# Reshaping a nanobody against an ABM domain protein

The surface covered by this nanobody spanned helices, strands and loops of an ABM domain-containing protein from Thalassotalea, mixing greasy side chains with polar and charged ones.

The target sequence: MIHRVNQFYAADNQAQSLKEFFQELVDYINNSEGCMGCQLLQDEQDDSHFVILEQWQTKEAHQASLNQYPADKMQAAMPLFGKPPEGDYYTLIKE

The starting nanobody: EVQLVESGGGLVQPGGSLRLSCVGSGRLGSVLFMGWYRQAPGQEPEFLARIDTKGITDYADSVKGRFTISRDLAKSTVYLQMDYLKPEDTAVYYCNALIQSTLQYAWGQGTQVTVSS

Computed backbone of the complex, before any changes:
Amino acid sequence: MIHRVNQFYAADNQAQSLKEFFQELVDYINNSEGCMGCQLLQDEQDDSHFVILEQWQTKEAHQASLNQYPADKMQAAMPLFGKPPEGDYYTLIKE
Amino acid sequence: EVQLVESGGGLVQPGGSLRLSCVGSGRLGSVLFMGWYRQAPGQEPEFLARIDTKGITDYADSVKGRFTISRDLAKSTVYLQMDYLKPEDTAVYYCNALIQSTLQYAWGQGTQVTVSS
């Protein structure tokens, strides 16, 4: 099992639109092969800041899931981001 | 992984032109778009231009009409044509690509552009 932690920031006045896009993306991720869980978080002090926590059987399952998401939907969402997305993989050390 | 290598930077006089190239290699099949940023010393990186897989372009207001992004799909190469260069265009210029499989940017090492008489 591998964890994926992603951070995102919405463009000005786009926080609600980005939230709606992420809700759809999280539904897609939760139905993907090899997904063990996915949680969408919003910063309580900055509505434009989001974190997505994902649990995958493998890195390859994560990458295959994202590659199969419709590219036109992903491209259409890019104007909603105020900063480049950031993310990385983590191993679970302790629960 | 995606690797990006910029070239074409250098010294140019005000009013001159340069053409930057960015050659991509590796697993390019998940690249959503490629683009250009620049960074001058002591400043934040500045978005300049991007081009997506359908050829649709977007530009920062500061460079519209002077800079043109284009691509050569056969060579996996993206170009930035820079015309009417000004001293304030002096910076390190970076190519980037958004990778769909990780939703992360890949970045090149940068190429210096200096506009000075």

Everything here was computed rather than measured: the structures were predicted, and each replacement was judged by its modelled interface. Numbering ran sequentially along each chain, without an antibody scheme. Each mutant was made from, and compared with, the best design so far, which we'll call the baseline.

## 1. S30D and L103G

Binding under S30D and L103G was predicted to be impaired. In CDR1, Ser30 had only grazed the target's Asn67, while Leu103 in CDR3 had rested against its Phe8, Leu66 and Met74. The mutant could not be placed reliably, perhaps because glycine left that hydrophobic patch uncovered, though the aspartate may have contributed.

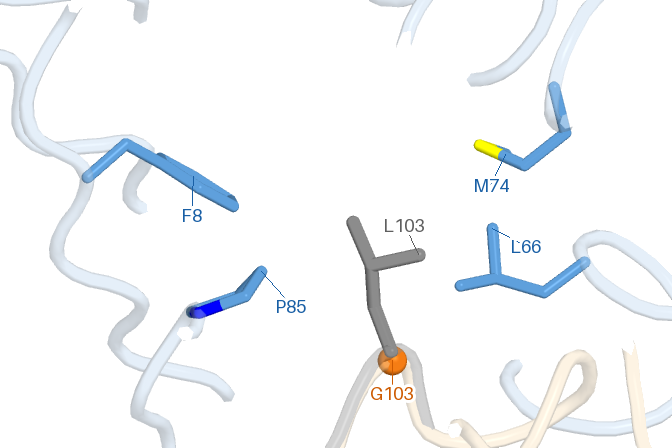
L103G laid onto the earlier pose, with the old side chain gray, the new residue orange, and target Phe8, Leu66, Met74 and Pro85 blue. Here and below, any dashes link polar atoms that lie close in one sampled model; the text follows the consensus of the predictions, so the two can differ.

## 2. L98D and T102S

Introduced into the baseline, L98D and T102S produced a predicted loss in binding. These CDR3 residues had held the target's Met78 through Leu98's side chain and its Arg4 through Thr102's backbone. No dependable pose emerged. A charge beside methionine was a plausible culprit, but neither replacement was tested alone.

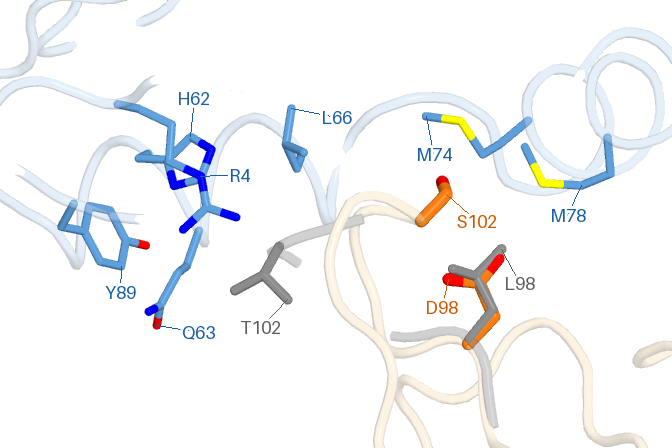
L98D and T102S laid onto the earlier pose, near target Arg4, Gln63 and Met78.

## 3. L32G and D52V

Now consider L32G with D52V, which impaired modelled binding. Leu32 in CDR1 had leaned on the target's Met74 and Gln75, its backbone hydrogen-bonding to the latter, which Asp52 in CDR2 only brushed. The mutant's placement was uncertain, possibly because glycine removed the nonpolar contact and loosened the loop.

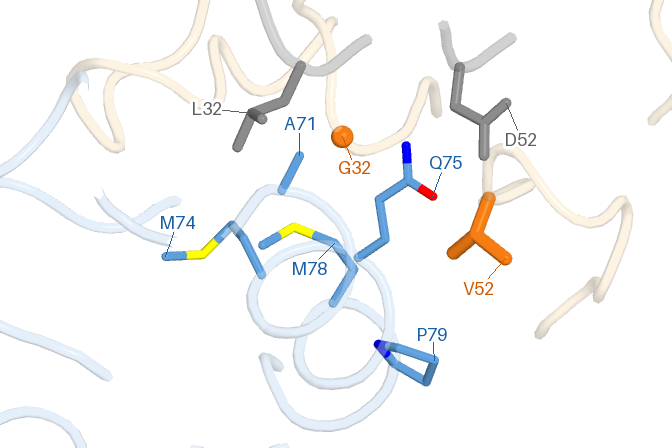
L32G and D52V near target Met74 and Gln75.

## 4. S101V

The S101V mutant was expected to bind more weakly than the baseline. Ser101 in CDR3 had touched the target's Gln63 and made a backbone hydrogen bond to its Asn67. With valine, no convincing complex formed, suggesting that a branched, greasy side chain suited this polar spot poorly.

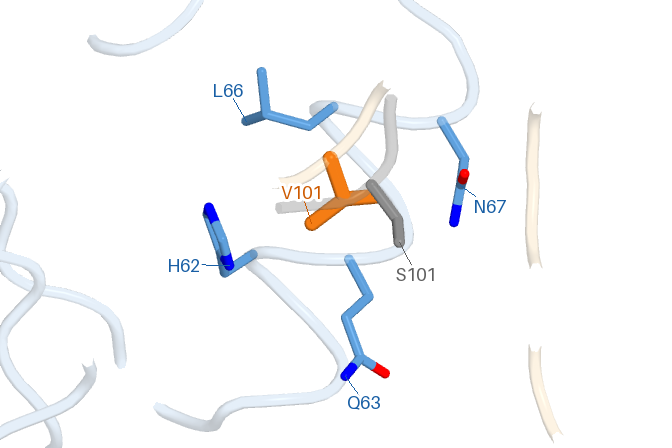
S101V beside target Gln63 and Asn67.

## 5. R27K and S101D

After R27K and S101D, the modelled interface was plausibly as stable as before. Neither arginine nor lysine at CDR1 position 27 steadily touched the target. Asp101 kept the contact with the target's Gln63 and lost the hydrogen bond to its Asn67, so that bond seemed dispensable.

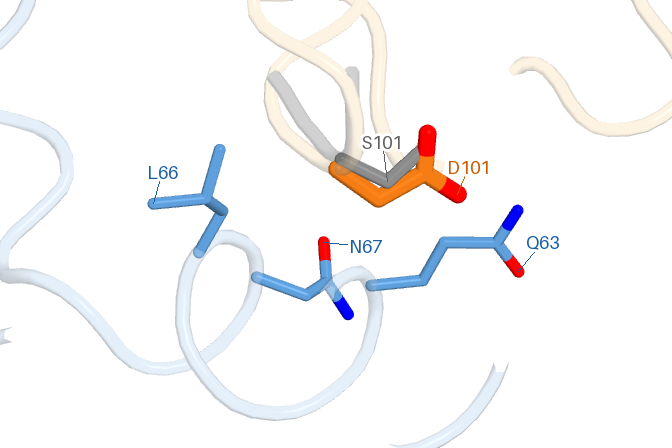
S101D beside target Gln63, Leu66 and Asn67.

## 6. S30D and L32F

With S30D and L32F, predicted binding went down. Ser30 had skimmed the target's Asn67, and Leu32 had fitted against its Met74 and Gln75. The mutant found no trustworthy position. Phenylalanine may have been too bulky, or aspartate unwelcome.

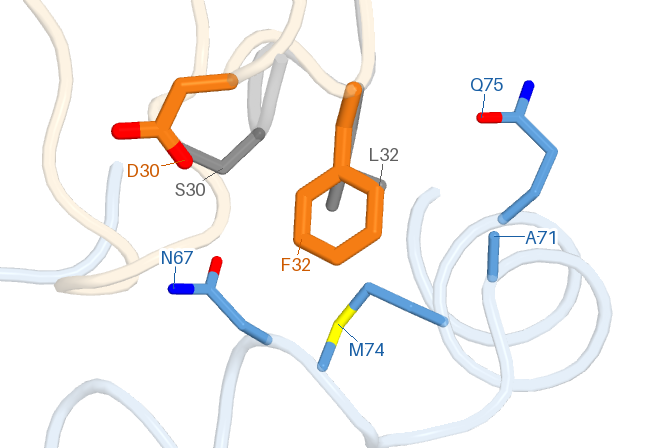
S30D and L32F near target Asn67, Met74 and Gln75.

## 7. F33L

Modelled binding under F33L was preserved. Leucine took over this CDR1 phenylalanine's contact with the target's Met78, and the binder's Thr102 picked up a contact with target Gln63. An aromatic ring seemed unnecessary, but without a gain, Phe33 stayed.

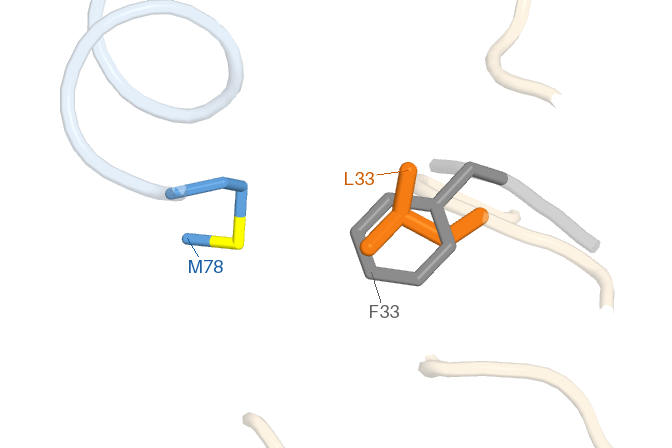
F33L beside target Met78.

## 8. L103Q

Put into the baseline, L103Q produced a loss in predicted binding. Leucine had nestled among the target's Phe8, Leu66 and Met74, whereas glutamine left the pose unresolved. Its polar amide was presumably costly to bury among those side chains.

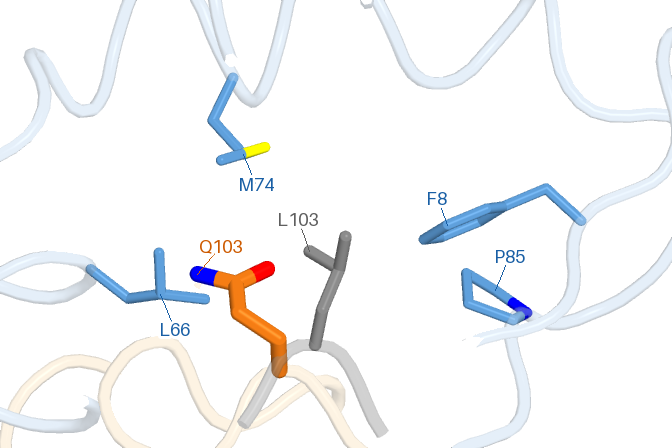
L103Q laid onto the earlier pose, among target Phe8, Leu66 and Met74.

## 9. Q104S

Take a look at Q104S, which improved predicted binding. Gln104 in CDR3 had hydrogen-bonded to the target's Arg4 and Gly87 backbone. Serine kept the Arg4 bond and rested on target Glu86 instead. Although the binder's Leu32 stopped packing against Gln75, the backbones of its Thr102 and Leu103 gained hydrogen bonds to target Asn6. The shorter side chain perhaps let the loop settle against that strand. This became the baseline.

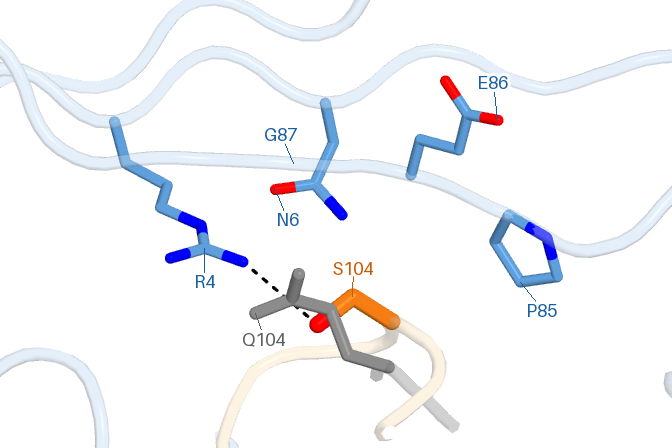
Q104S beside target Arg4, Asn6, Glu86 and Gly87.

## 10. I56T

The I56T mutant was expected to bind on par with the baseline. This CDR2 position had no lasting target contact with either side chain, which probably explained the indifference. Ile56 stayed.

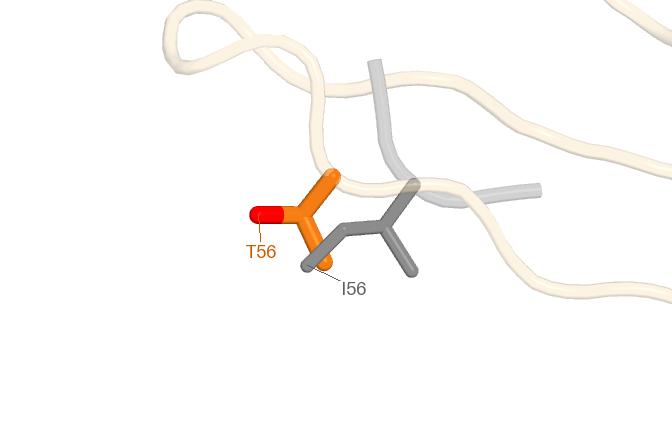
I56T, with no target residue close enough to draw.

## 11. S30N and S101V

After S30N and S101V, the predicted interface was far less stable. Ser30 had lain at the fringe of the target's Asn67, and Ser101 against its Gln63. No reliable arrangement appeared. Valine had already hurt alone, making it the likelier cause.

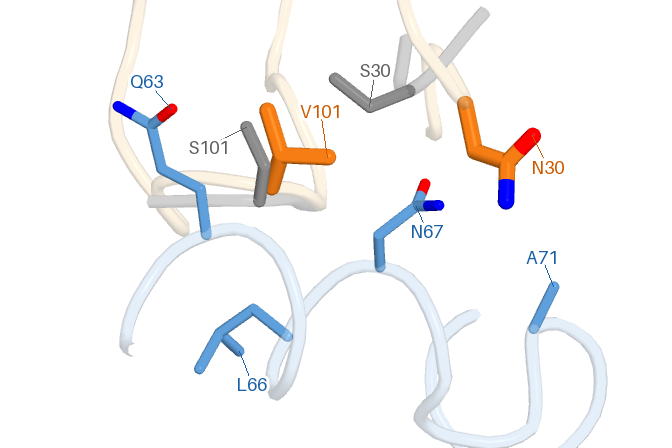
S30N and S101V near target Gln63 and Asn67.

## 12. T102I and Y105R

With T102I and Y105R in CDR3, predicted binding went up. Ile102 kept threonine's backbone bond to the target's Arg4, lost the one to Asn6, and packed against Gln63 rather than Arg4. Tyr105 had lain on the target's Pro84 and Pro85, with a backbone bond to the latter. Arginine kept only Pro84 but added a salt bridge to Glu86.

The binder's Leu103 also reached target Pro85, while its Tyr37 and Trp107 left Pro84 and its Leu98 left Met78. The charge pairing may have outweighed those losses, though neither replacement was isolated. Both entered the baseline.

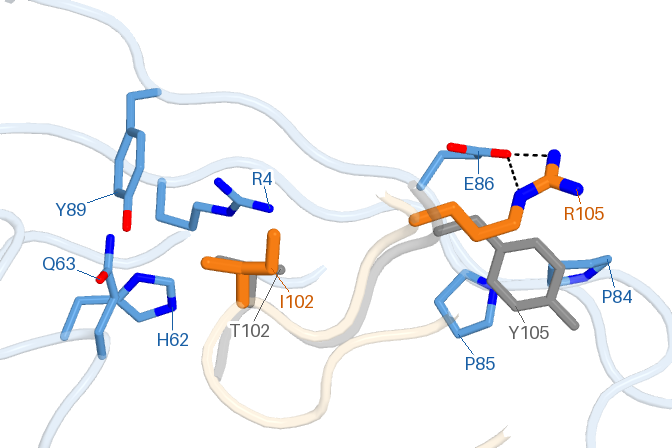
T102I and Y105R near target Arg4, Gln63, Pro84 and Glu86.

## 13. L98I and Q100Y

Binding under L98I and Q100Y was predicted to be severely impaired. Leu98 had by now settled on the target's Pro85. Gln100 in CDR3 had touched its Met74 and hydrogen-bonded to the backbone of its Leu66 and Tyr69. The mutant had no credible pose. A bulky ring probably could not reproduce the amide's bonds, although isoleucine may have shared the blame.

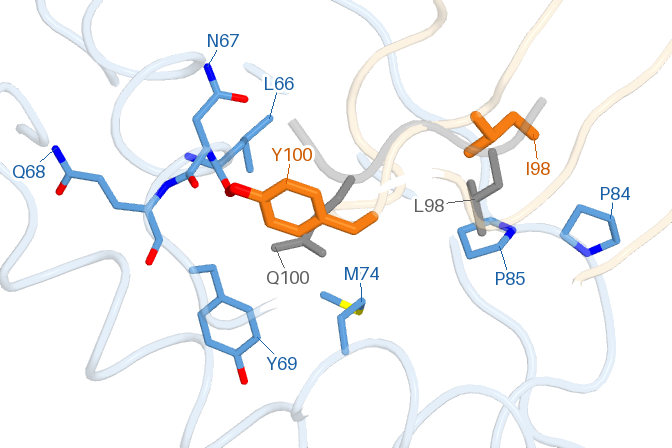
L98I and Q100Y near target Leu66, Tyr69, Met74 and Pro85.

## 14. S30R

Introduced into the baseline, S30R produced no net change in predicted binding. Serine had scarcely reached the target's Asn67 and Ala71, and the longer arginine lay against Ala71. That contact was apparently too little, and Ser30 stayed.

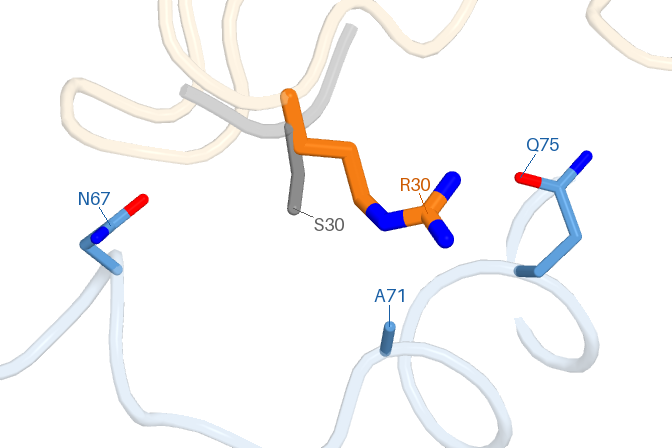
S30R near target Asn67 and Ala71.

## 15. L103I

Next, consider L103I, which weakened modelled binding. Isoleucine kept leucine's backbone bond to the target's Asn6 and its contacts with Phe8, Met74 and Pro85, even adding Leu66. The contacts did not explain the loss, though branching nearer the backbone may have strained the loop.

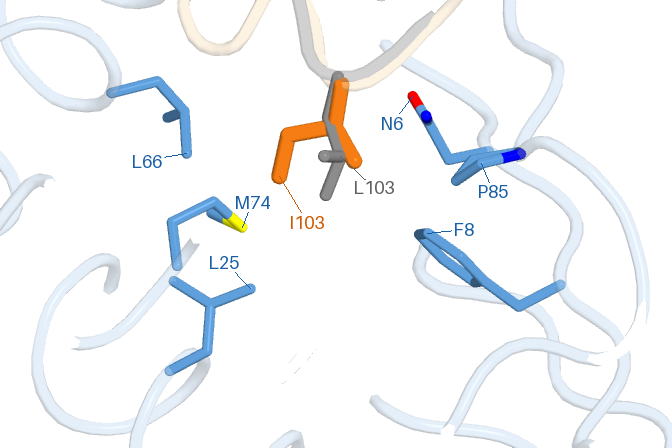
L103I among target Asn6, Phe8, Leu66, Met74 and Pro85.

## 16. S104N and R105Y

The mutant with S104N and R105Y was expected to bind far more weakly. Asn104 stayed against the target's Glu86 but traded serine's Arg4 bond for one to the Gly87 backbone. Tyr105 covered target Pro84 and Pro85 without arginine's salt bridge to Glu86, and the binder's Trp107 returned to Pro84. The added contacts apparently could not make up for losing those links to charged residues.

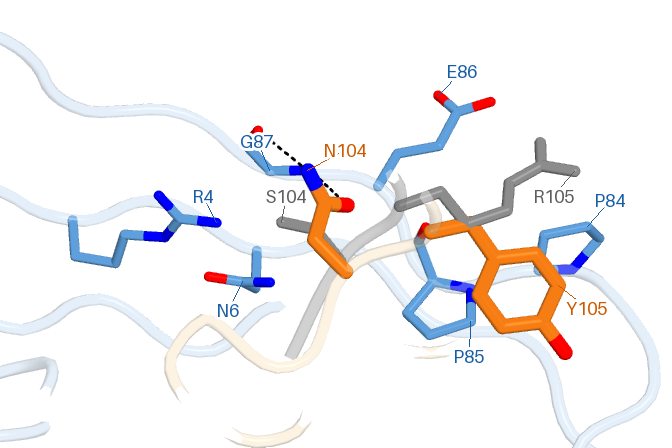
S104N and R105Y near target Arg4, Pro84, Glu86 and Gly87.

## 17. S101G and L103I

After S101G and L103I, the modelled interface was much less stable. Ser101 had touched the target's Gln63 and Asn67, and Leu103 its Asn6, Phe8, Met74 and Pro85. This mutant could not be positioned with confidence. Isoleucine alone had cost less, so glycine plausibly compounded the damage by loosening CDR3.

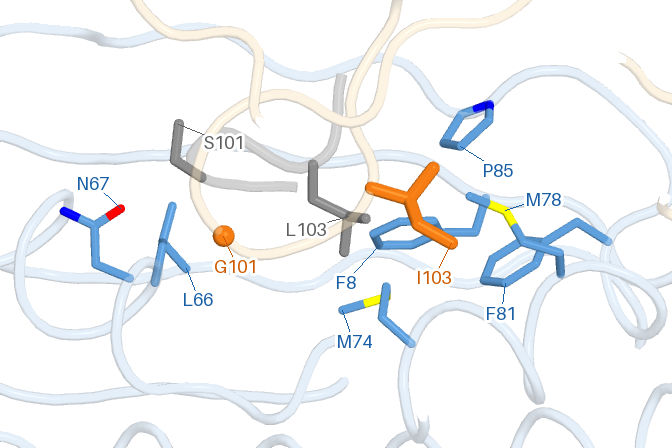
S101G and L103I near target Phe8, Asn67, Met74 and Pro85.

## 18. S30R and I99L

With S30R and I99L, predicted binding rose. Where serine had hardly made contact, Arg30 lay on the target's Ala71, hydrogen-bonded to the Asn67 and Tyr69 backbones, and bonded to Asn67 through its own backbone. The binder's Ile102 gained a backbone bond to target Asn6 and contact with His62, while its Leu103 exchanged Pro85 for Leu66.

Position 99 in CDR3 had no steady target contact before or after. Yet S30R alone had been neutral, so Leu99 may have helped indirectly by reshaping the loop. Both were kept.

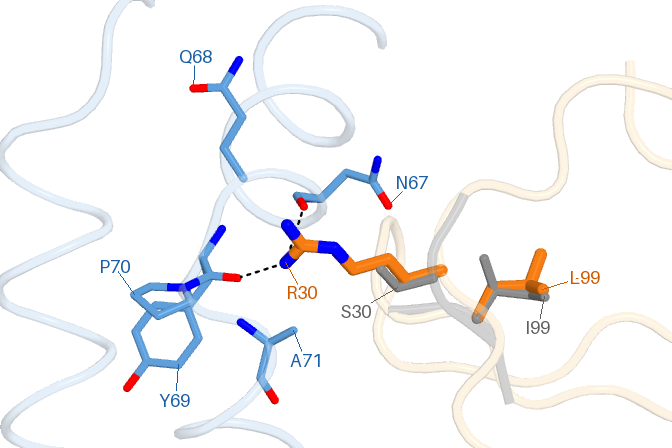
S30R and I99L near target Asn67, Tyr69 and Ala71.

## What this target wanted

That last mutant was the best overall, carrying S30R, I99L, T102I, Q104S and Y105R. It was predicted to bind far better than the start, with moderate confidence in its interface.

The final nanobody: EVQLVESGGGLVQPGGSLRLSCVGSGRLGRVLFMGWYRQAPGQEPEFLARIDTKGITDYADSVKGRFTISRDLAKSTVYLQMDYLKPEDTAVYYCNALLQSILSRAWGQGTQVTVSS

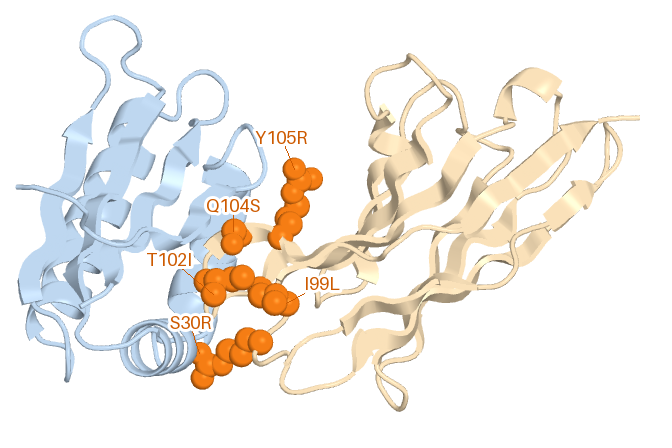
The final complex, with the target pale blue, the binder pale orange, and side chains changed from the start as orange spheres.

The predictions favored an interface carried mainly by CDR3. Binder position 103 needed leucine against the target's Phe8, Leu66 and Met74, and even isoleucine fell short. Around it, they favored small, polar Ser104 bonding to target Arg4, the Ile102 and Leu103 backbones bonding to target Asn6, and positive Arg105 facing target Glu86.

Along the helices, the best model used the binder's Gln100 and Arg30 to reach the target's backbone, with Arg30 helping only alongside Leu99. Nonpolar side chains at binder positions 32, 33 and 98 covered the target's methionines and prolines, and serine or aspartate suited position 101.

The predictions argued against glutamine at 103 and valine at 101. Less certainly, since these came in pairs, they discouraged glycine at contact positions, aspartate at 30 or 98, and aromatic rings at 32 or 100.